The target was a cupin type-2 domain-containing protein from leotiomyceta, possibly a single domain of it.

Target sequence: MPESTIIEGSSNGGNTTSQPTATFTGNVYVDLIHKDDQAAIANVTFTPCARTHWHTHGQGQFLKVVAGAGWICDKGSQPRRIKTGDVIWAPAGTTHWHGADDGSILTHLVVGLGNTTWHDAVTDEEYGNKQ

Starting minibinder sequence: MTLEEVKEKLKGAKLEVTENISILVDMIEKYNGWLYLDSIVEKDGEKFAFNVAAVRLKDGKFEFKRYDDENLTKEEANAILEAIEKYVA

The predicted pose of the binder on its target:
């Protein structure tokens, strides 16, 4: 019988904040909360101008903005502004990027469902389209 | 060999999986006894990244999980896993 897991309000034992470079541009800090076959749950903080690479979540992605402001952009569309309090649901198979505004940090909770496939970096030109 | 020794061996490892597929194990996350192997895959000149596999030590033996991706066949995903298994053996 599967059971619920209570994850206390800090990162799991032994995990520290990570600063990934291969799938993010700029300084990004990840506090992993939970990871298994179905989901990855983390708090992610972007410094100004920092952003994800283009990526696809196989079973979708939930984001909750908990501080600051930034942008999300679906492939083929214009960037849309997101801010503290906003919730974003990206359906399965959505390819997008998200990241901080050039004048703000962005912190969001993420629940990534299924595996994540990471693609190309978001160029400074592409990021500039947010304006 | 310990799980920590596996982590050190895999970090930054570049593996030639097939003629058309290579991987670079870019970042390793440890959670709940598992090492998750976030890797850059190059297939036919195109790069993408995902968590290709996870490994833990259970009862003195390494246990591996395979992860799928829309850009790989199941055979290709198995080939990646086998390359990792060989590399850490």
């Amino acid at each position: 019988m599967p059971e619920s897991t209570i994850i206390e309000g800090s990162s799991n034992g032994g995990n520290t904040t990570s600063q990934p470079t291969a799938t993010f541009t700029g300084n990004v800090y990840v506090d992993l909360i939970h990871k298994d076959d179905q989901a990855a749950i983390a708090n992610v903080t972007f410094t100004p101008c920092a952003r994800t690479h283009w990526h696809t979540h196989g079973q979708g992605q939930f984001l909750k903005v908990v501080a600051g402001a930034g942008w999300i952009c679906d492939k083929g569309s214009q960037p849309r502004r997101i801010k503290t309090g906003d919730v974003i649901w990206a359906p399965a198979g959505t390819t997008h990027w998200h990241g901080a505004d050039d004048g703000s940090i962005l912190t969001h909770l993420v629940v990534g469902l299924g595996n994540t496939t990471w693609h190309d970096a978001v160029t400074d030109e592409e990021y500039g389209n947010k304006q | 060999m310990t799980l920590e020794e596996v982590k050190e061996k895999l970090k930054g490892a570049k593996l030639e999986v097939t003629e058309n597929i290579s991987i670079l194990v870019d970042m390793i996350e440890k959670y709940n006894g598992w090492l998750y192997l976030d890797s850059i895959v190059e297939k036919d000149g195109e790069k993408f990244a995902f968590n290709v596999a996870a490994v833990r030590l259970k009862d003195g033996k390494f246990e591996f999980k395979r992860y799928d991706d829309e850009n790989l066949t199941k055979e290709e995903a198995n080939a990646i896993l086998e390359a990792i298994e060989k590399y850490v053996a």

All structures and binding outcomes here were predicted by computation, with no affinity measurements behind them.

The first mutant changed the binder's Y to F at position 36, F to T at 50 and A to M at 54. Computed binding went up greatly. The starting design had no reliable placement on the target, but now F36 lay against target K35 and D36, M54 rested on target D37, and T50 hydrogen-bonded to target N115 and the backbone of T116. Credit could not be divided among these strand mutations, and together they defined the working design.

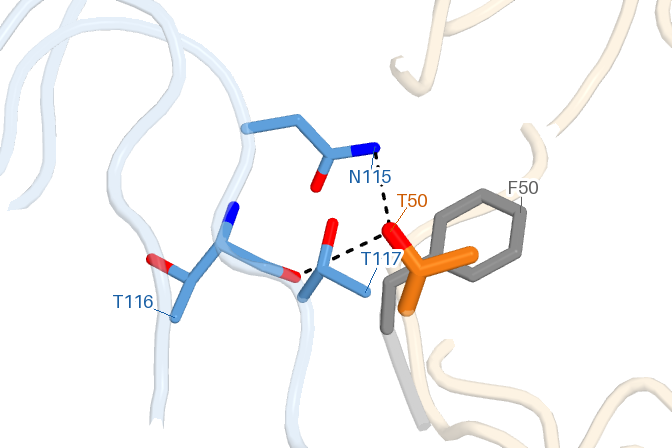
F to T at position 50 near target N115, T116 and T117, with the old side chain gray, the new one orange and target residues blue. Only one of the repeated predictions is pictured each time, with dashes for its possible hydrogen bonds; the text goes by what most predictions agree on, which may be fewer bonds.

F to Y at position 36, F to M at 48 and D to G at 69 were predicted to be very harmful. Binder F48 and D69 had both leaned on target T117, with D69 also hydrogen-bonding to it. The mutant could not be placed reliably, so the responsible mutation remained unclear.

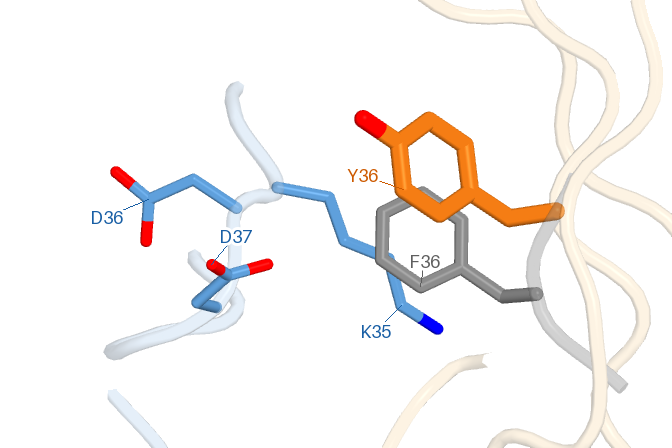
F to Y at position 36, with target K35, D36 and D37.

With D to S at position 26, F to W at 48 and Y to Q at 67, the binder was a poorer predicted binder than the working design. W48 still met target T117, and position 26 lost only a faint contact. Binder Y67 had covered target D37 and N115 and hydrogen-bonded to the backbone of D36, whereas Q67 only grazed D37 and N115. Losing that broad ring plausibly contributed.

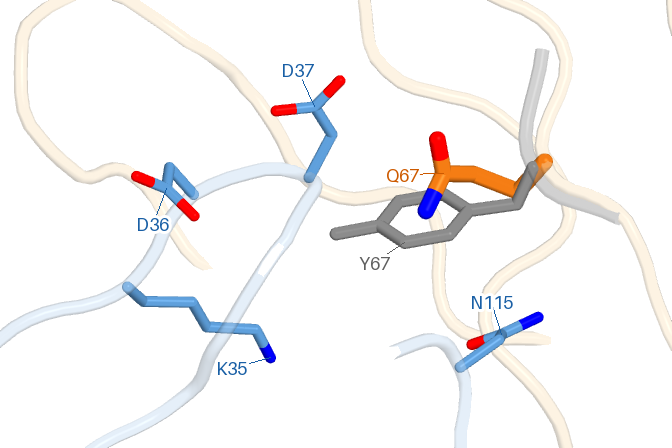
Y to Q at position 67, with target K35, D36, D37 and N115.

Three loop mutations, Y to H at position 67, D to S at 68 and E to M at 70, were expected to hurt badly. No dependable complex emerged. Besides the Y67 contacts, this binder loop had supplied a hydrogen bond from its backbone at 68 to target N115, which a change in loop shape might have disturbed.

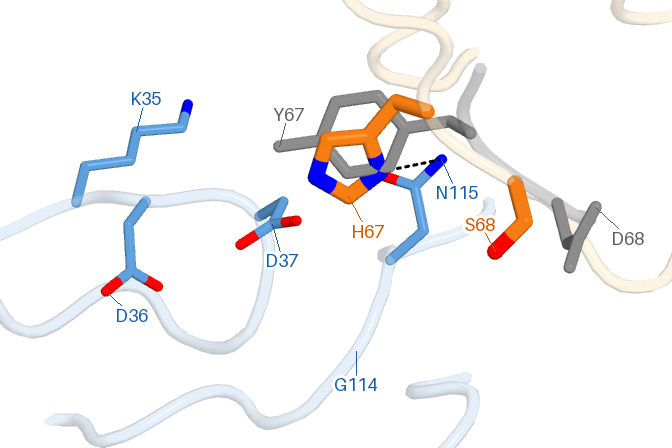
Y to H at position 67 and D to S at 68, with target D36, D37 and N115.

For F to Y at position 36, N to D at 51 and Y to R at 67, the predicted effect was negative. Binder D51 formed a salt bridge with target K35, and R67 formed one with D37, although it also approached the like charge of K35. The binder shifted, losing backbone hydrogen bonds to target I33 and W118 and the bonds from position 51 to N115. New charge pairs apparently did not compensate.

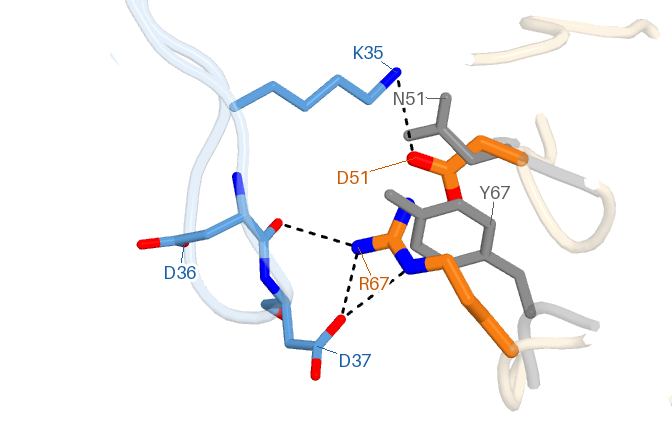
Y to R at position 67 and N to D at 51 near target K35 and D37, with the old binder laid onto the new pose.

Computed binding went down with Y to F at position 31 and T to F at 50. Binder F31 still lay along target L32 to K35, but lacked tyrosine's hydrogen bonds to H34 and the I33 backbone. F50 touched target T117 but gave up threonine's bonds to N115 and T116. Both mutations removed a hydroxyl, suggesting that nonpolar contact alone was an inadequate substitute.

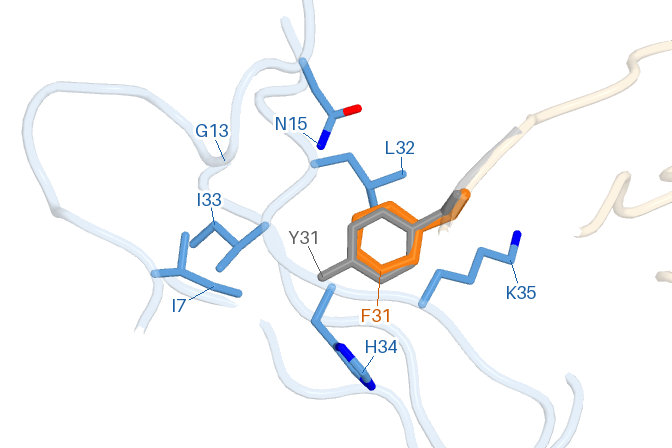
Y to F at position 31, with target N15 and L32 to K35.

The next mutant, E to T at position 29, F to Y at 36 and N to E at 51, was a poorer predicted binder. The salt bridge to target K35 moved from binder position 29 to 51, and Y36 added a hydrogen bond to the K35 backbone. E51 kept its backbone bond to target N115 but lost the side-chain bond. These exchanges did not clearly explain the decline.

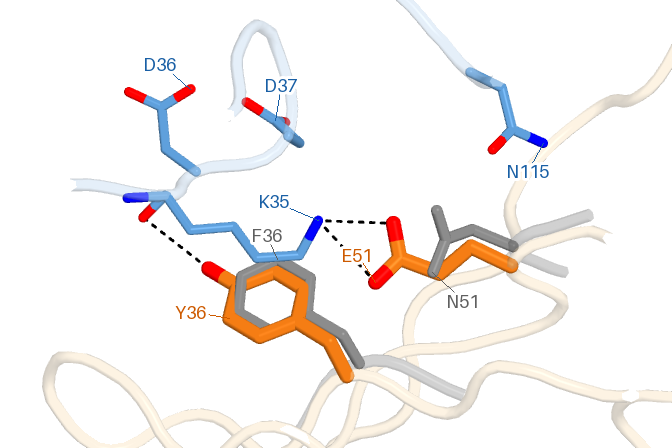
F to Y at position 36 and N to E at 51, with target K35, D36 and N115.

Y to N at position 31, K to I at 65 and E to L at 70 had a strongly negative predicted effect. The mutant found no convincing placement. Asparagine was probably too small to span target L32 to K35 as the tyrosine had, and isoleucine could not replace the salt bridge between binder K65 and target D37.

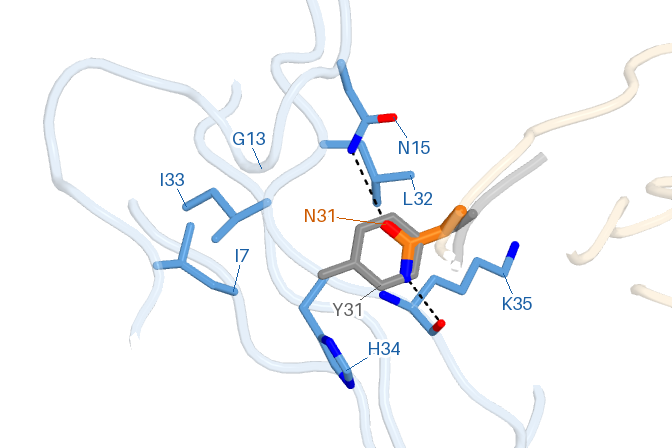
Y to N at position 31, with target L32, I33, H34 and K35.

Changing K to N at position 30 and T to V at 50 was expected to hurt severely. The binder's position became uncertain. Its K30 had only brushed target N15, making position 50 the likelier cause: valine resembles threonine in shape but has no hydroxyl to offer target N115 and T116.

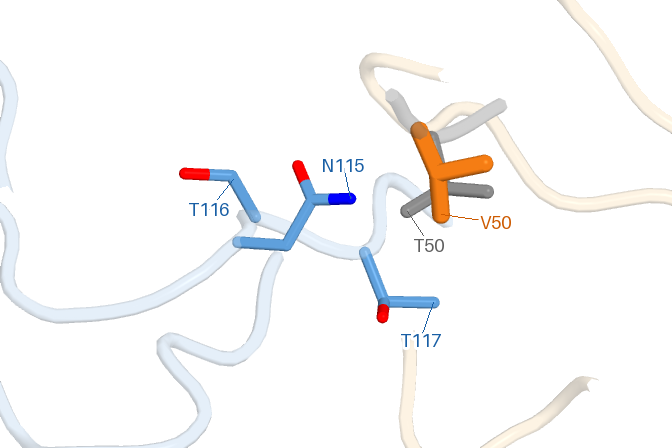
T to V at position 50, with target N115, T116 and T117.

Computed binding fell sharply with M to I at position 54 and D to N at 68. Again there was no trustworthy complex. Shorter, branched isoleucine might not have reached target D37 as methionine had. Binder D68 had bonded to target N115 through its backbone, so any effect there was probably indirect.

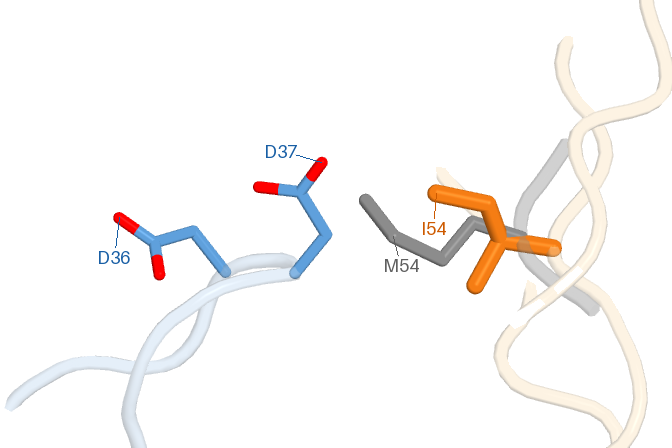
M to I at position 54, with target D36 and D37.

A to Y at position 49 and Y to R at 67 were predicted to be helpful. Binder Y49 kept the backbone pairing and contact with target W118 and extended to T23. R67 lay against target D37 and hydrogen-bonded to its backbone and to N115, while binder N51 lost its side-chain bond to N115. Arginine had appeared earlier in a poorer mutant, so its value perhaps depended on its neighbors. This became the working design.

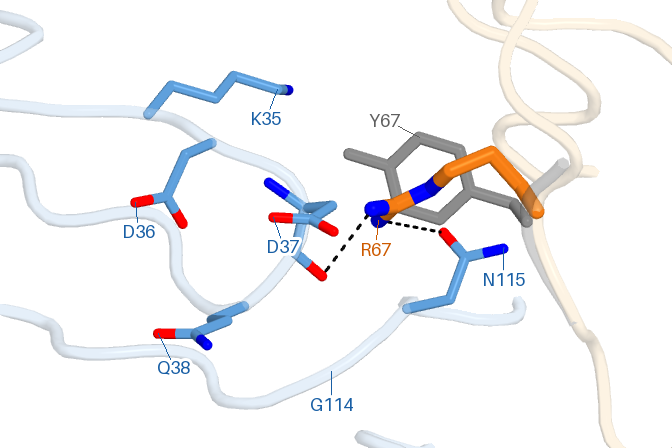
Y to R at position 67, with target D36, D37, Q38 and N115.

Y to W at position 31, R to K at 67 and D to E at 68 gave a much poorer predicted binder. W31 still covered target L32 to K35, but its hydrogen bond went to the backbone of K35 instead of I33. K67 kept only the bond to the target D37 backbone, while E68 preserved its bond to N115. Lysine's smaller tip may have been unable to bridge D37 and N115 like arginine's guanidinium group.

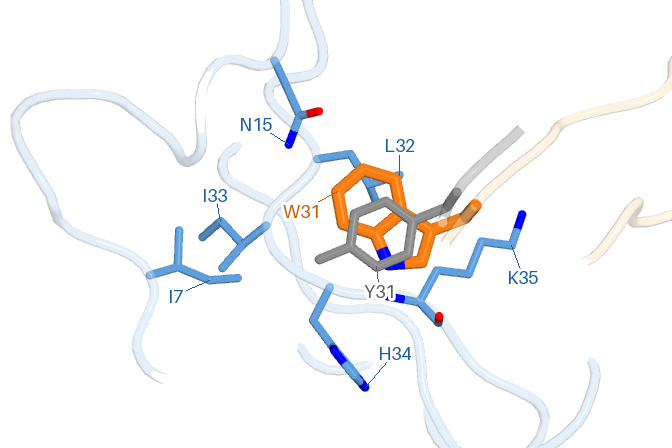
Y to W at position 31, with target N15 and L32 to K35.

E to Q at position 29 and N to W at 51 were predicted to be highly harmful. No reliable binding arrangement remained. Glutamine removed the charge paired with target K35, and bulky tryptophan may have crowded the place where the binder's backbone met target N115.

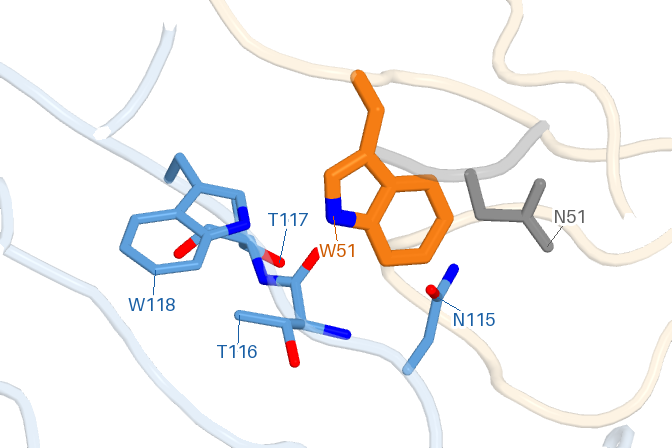
N to W at position 51 near target N115 to W118, with the mutant laid onto the earlier design's pose.

Computed binding went up with K to Y at position 7, in the binder's first helix, and M to E at 27, in its second strand. Neither position touched the target consistently before or after, so contacts did not explain the gain. Both mutations joined the working design.

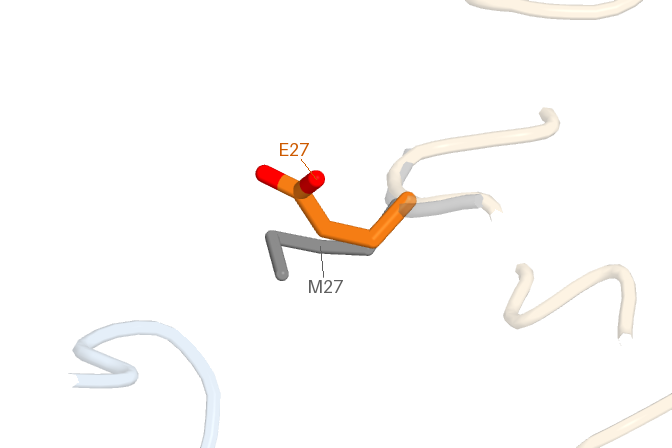
M to E at position 27, with no target residue close enough to draw.

E to T at position 29, D to A at 69 and E to I at 70 were expected to help. Binder T29 gave up the salt bridge to target K35, and A69 gave up the hydrogen bond to T117, each keeping only light contact. Position 70 moved from target T56 to T117, whose methyl group could suit isoleucine. The lost polar bonds were evidently dispensable here, and all three mutations were carried forward.

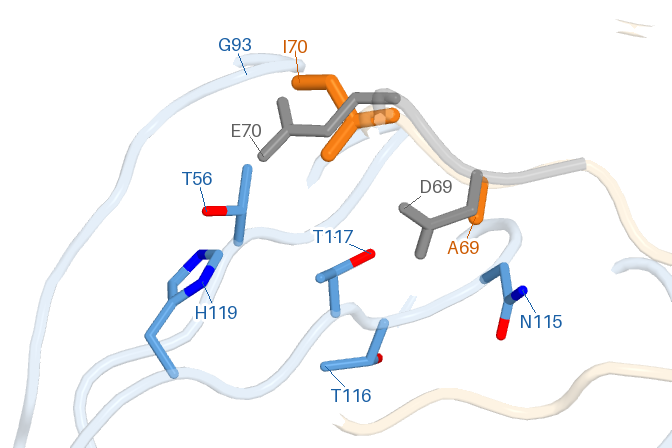
D to A at position 69 and E to I at 70, with target T56, N115 and T117.

For F to L at position 48 and A to D at 69, the predicted effect was strongly negative. Binder L48 still touched target T117 and D69 regained its hydrogen bond there, but R67 no longer lay against target N115. The smaller side chain at 48 or the restored charge at 69 could have been responsible, and the contacts did not settle which.

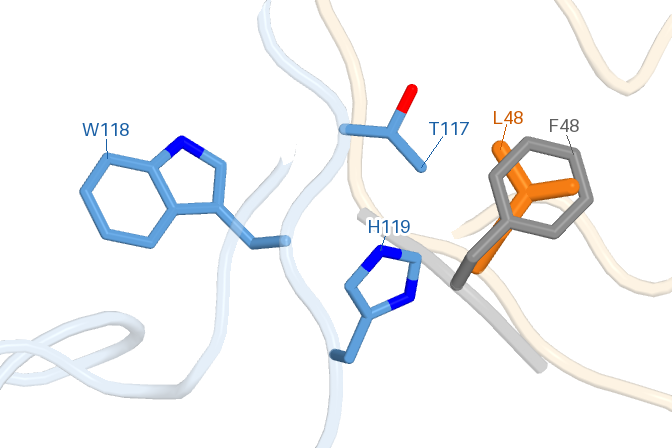
F to L at position 48, with target T117, W118 and H119.

The best design overall was the working design that had gained T29, A69 and I70. It was a far better predicted binder than the start, with a confidently modelled interface.

Final sequence: MTLEEVYEKLKGAKLEVTENISILVDEITKYNGWLFLDSIVEKDGEKFYTNVAMVRLKDGKFEFKRRDAINLTKEEANAILEAIEKYVA

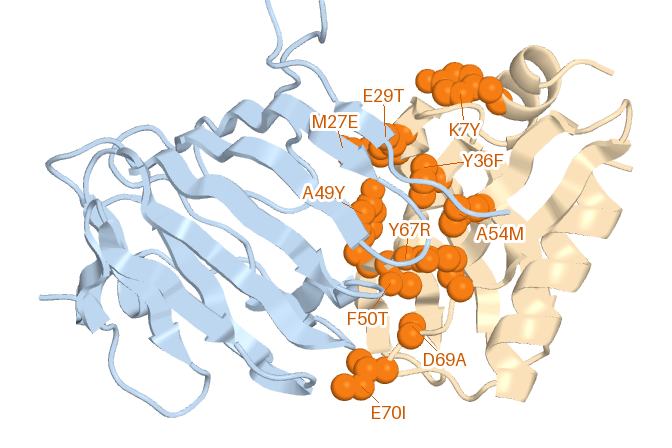
The final complex, with the target pale blue, the binder pale orange and side chains differing from the start as orange spheres.

The predictions favored a binder that held two stretches of this target, L32 to D37 and N115 to W118. Along the first, they favored tyrosine at binder position 31, combining a broad ring with a hydrogen bond to the I33 backbone, and phenylalanine at 36. Target D37 was met by long side chains: methionine at 54, positively charged lysine at 65 and arginine at 67, which also reached N115.

Along the second stretch, they favored threonine's small hydroxyl-bearing side chain at binder position 50, tyrosine at 49 against target A22, T23 and W118, and nonpolar F48 and I70 against T117, with alanine at 69. The binder's backbone also took part, bonding to target W118 from position 49 and to N115 from N51 and D68.

Because mutations always came in groups, these preferences remained inferences. The predictions argued against removing the hydroxyls at binder positions 31 and 50, replacing F48 or D68, shortening M54, or putting a bulky or acidic residue at 51. They also cautioned against pursuing salt bridges to target K35, since mutants that added one were poorer predicted binders and the best design had none.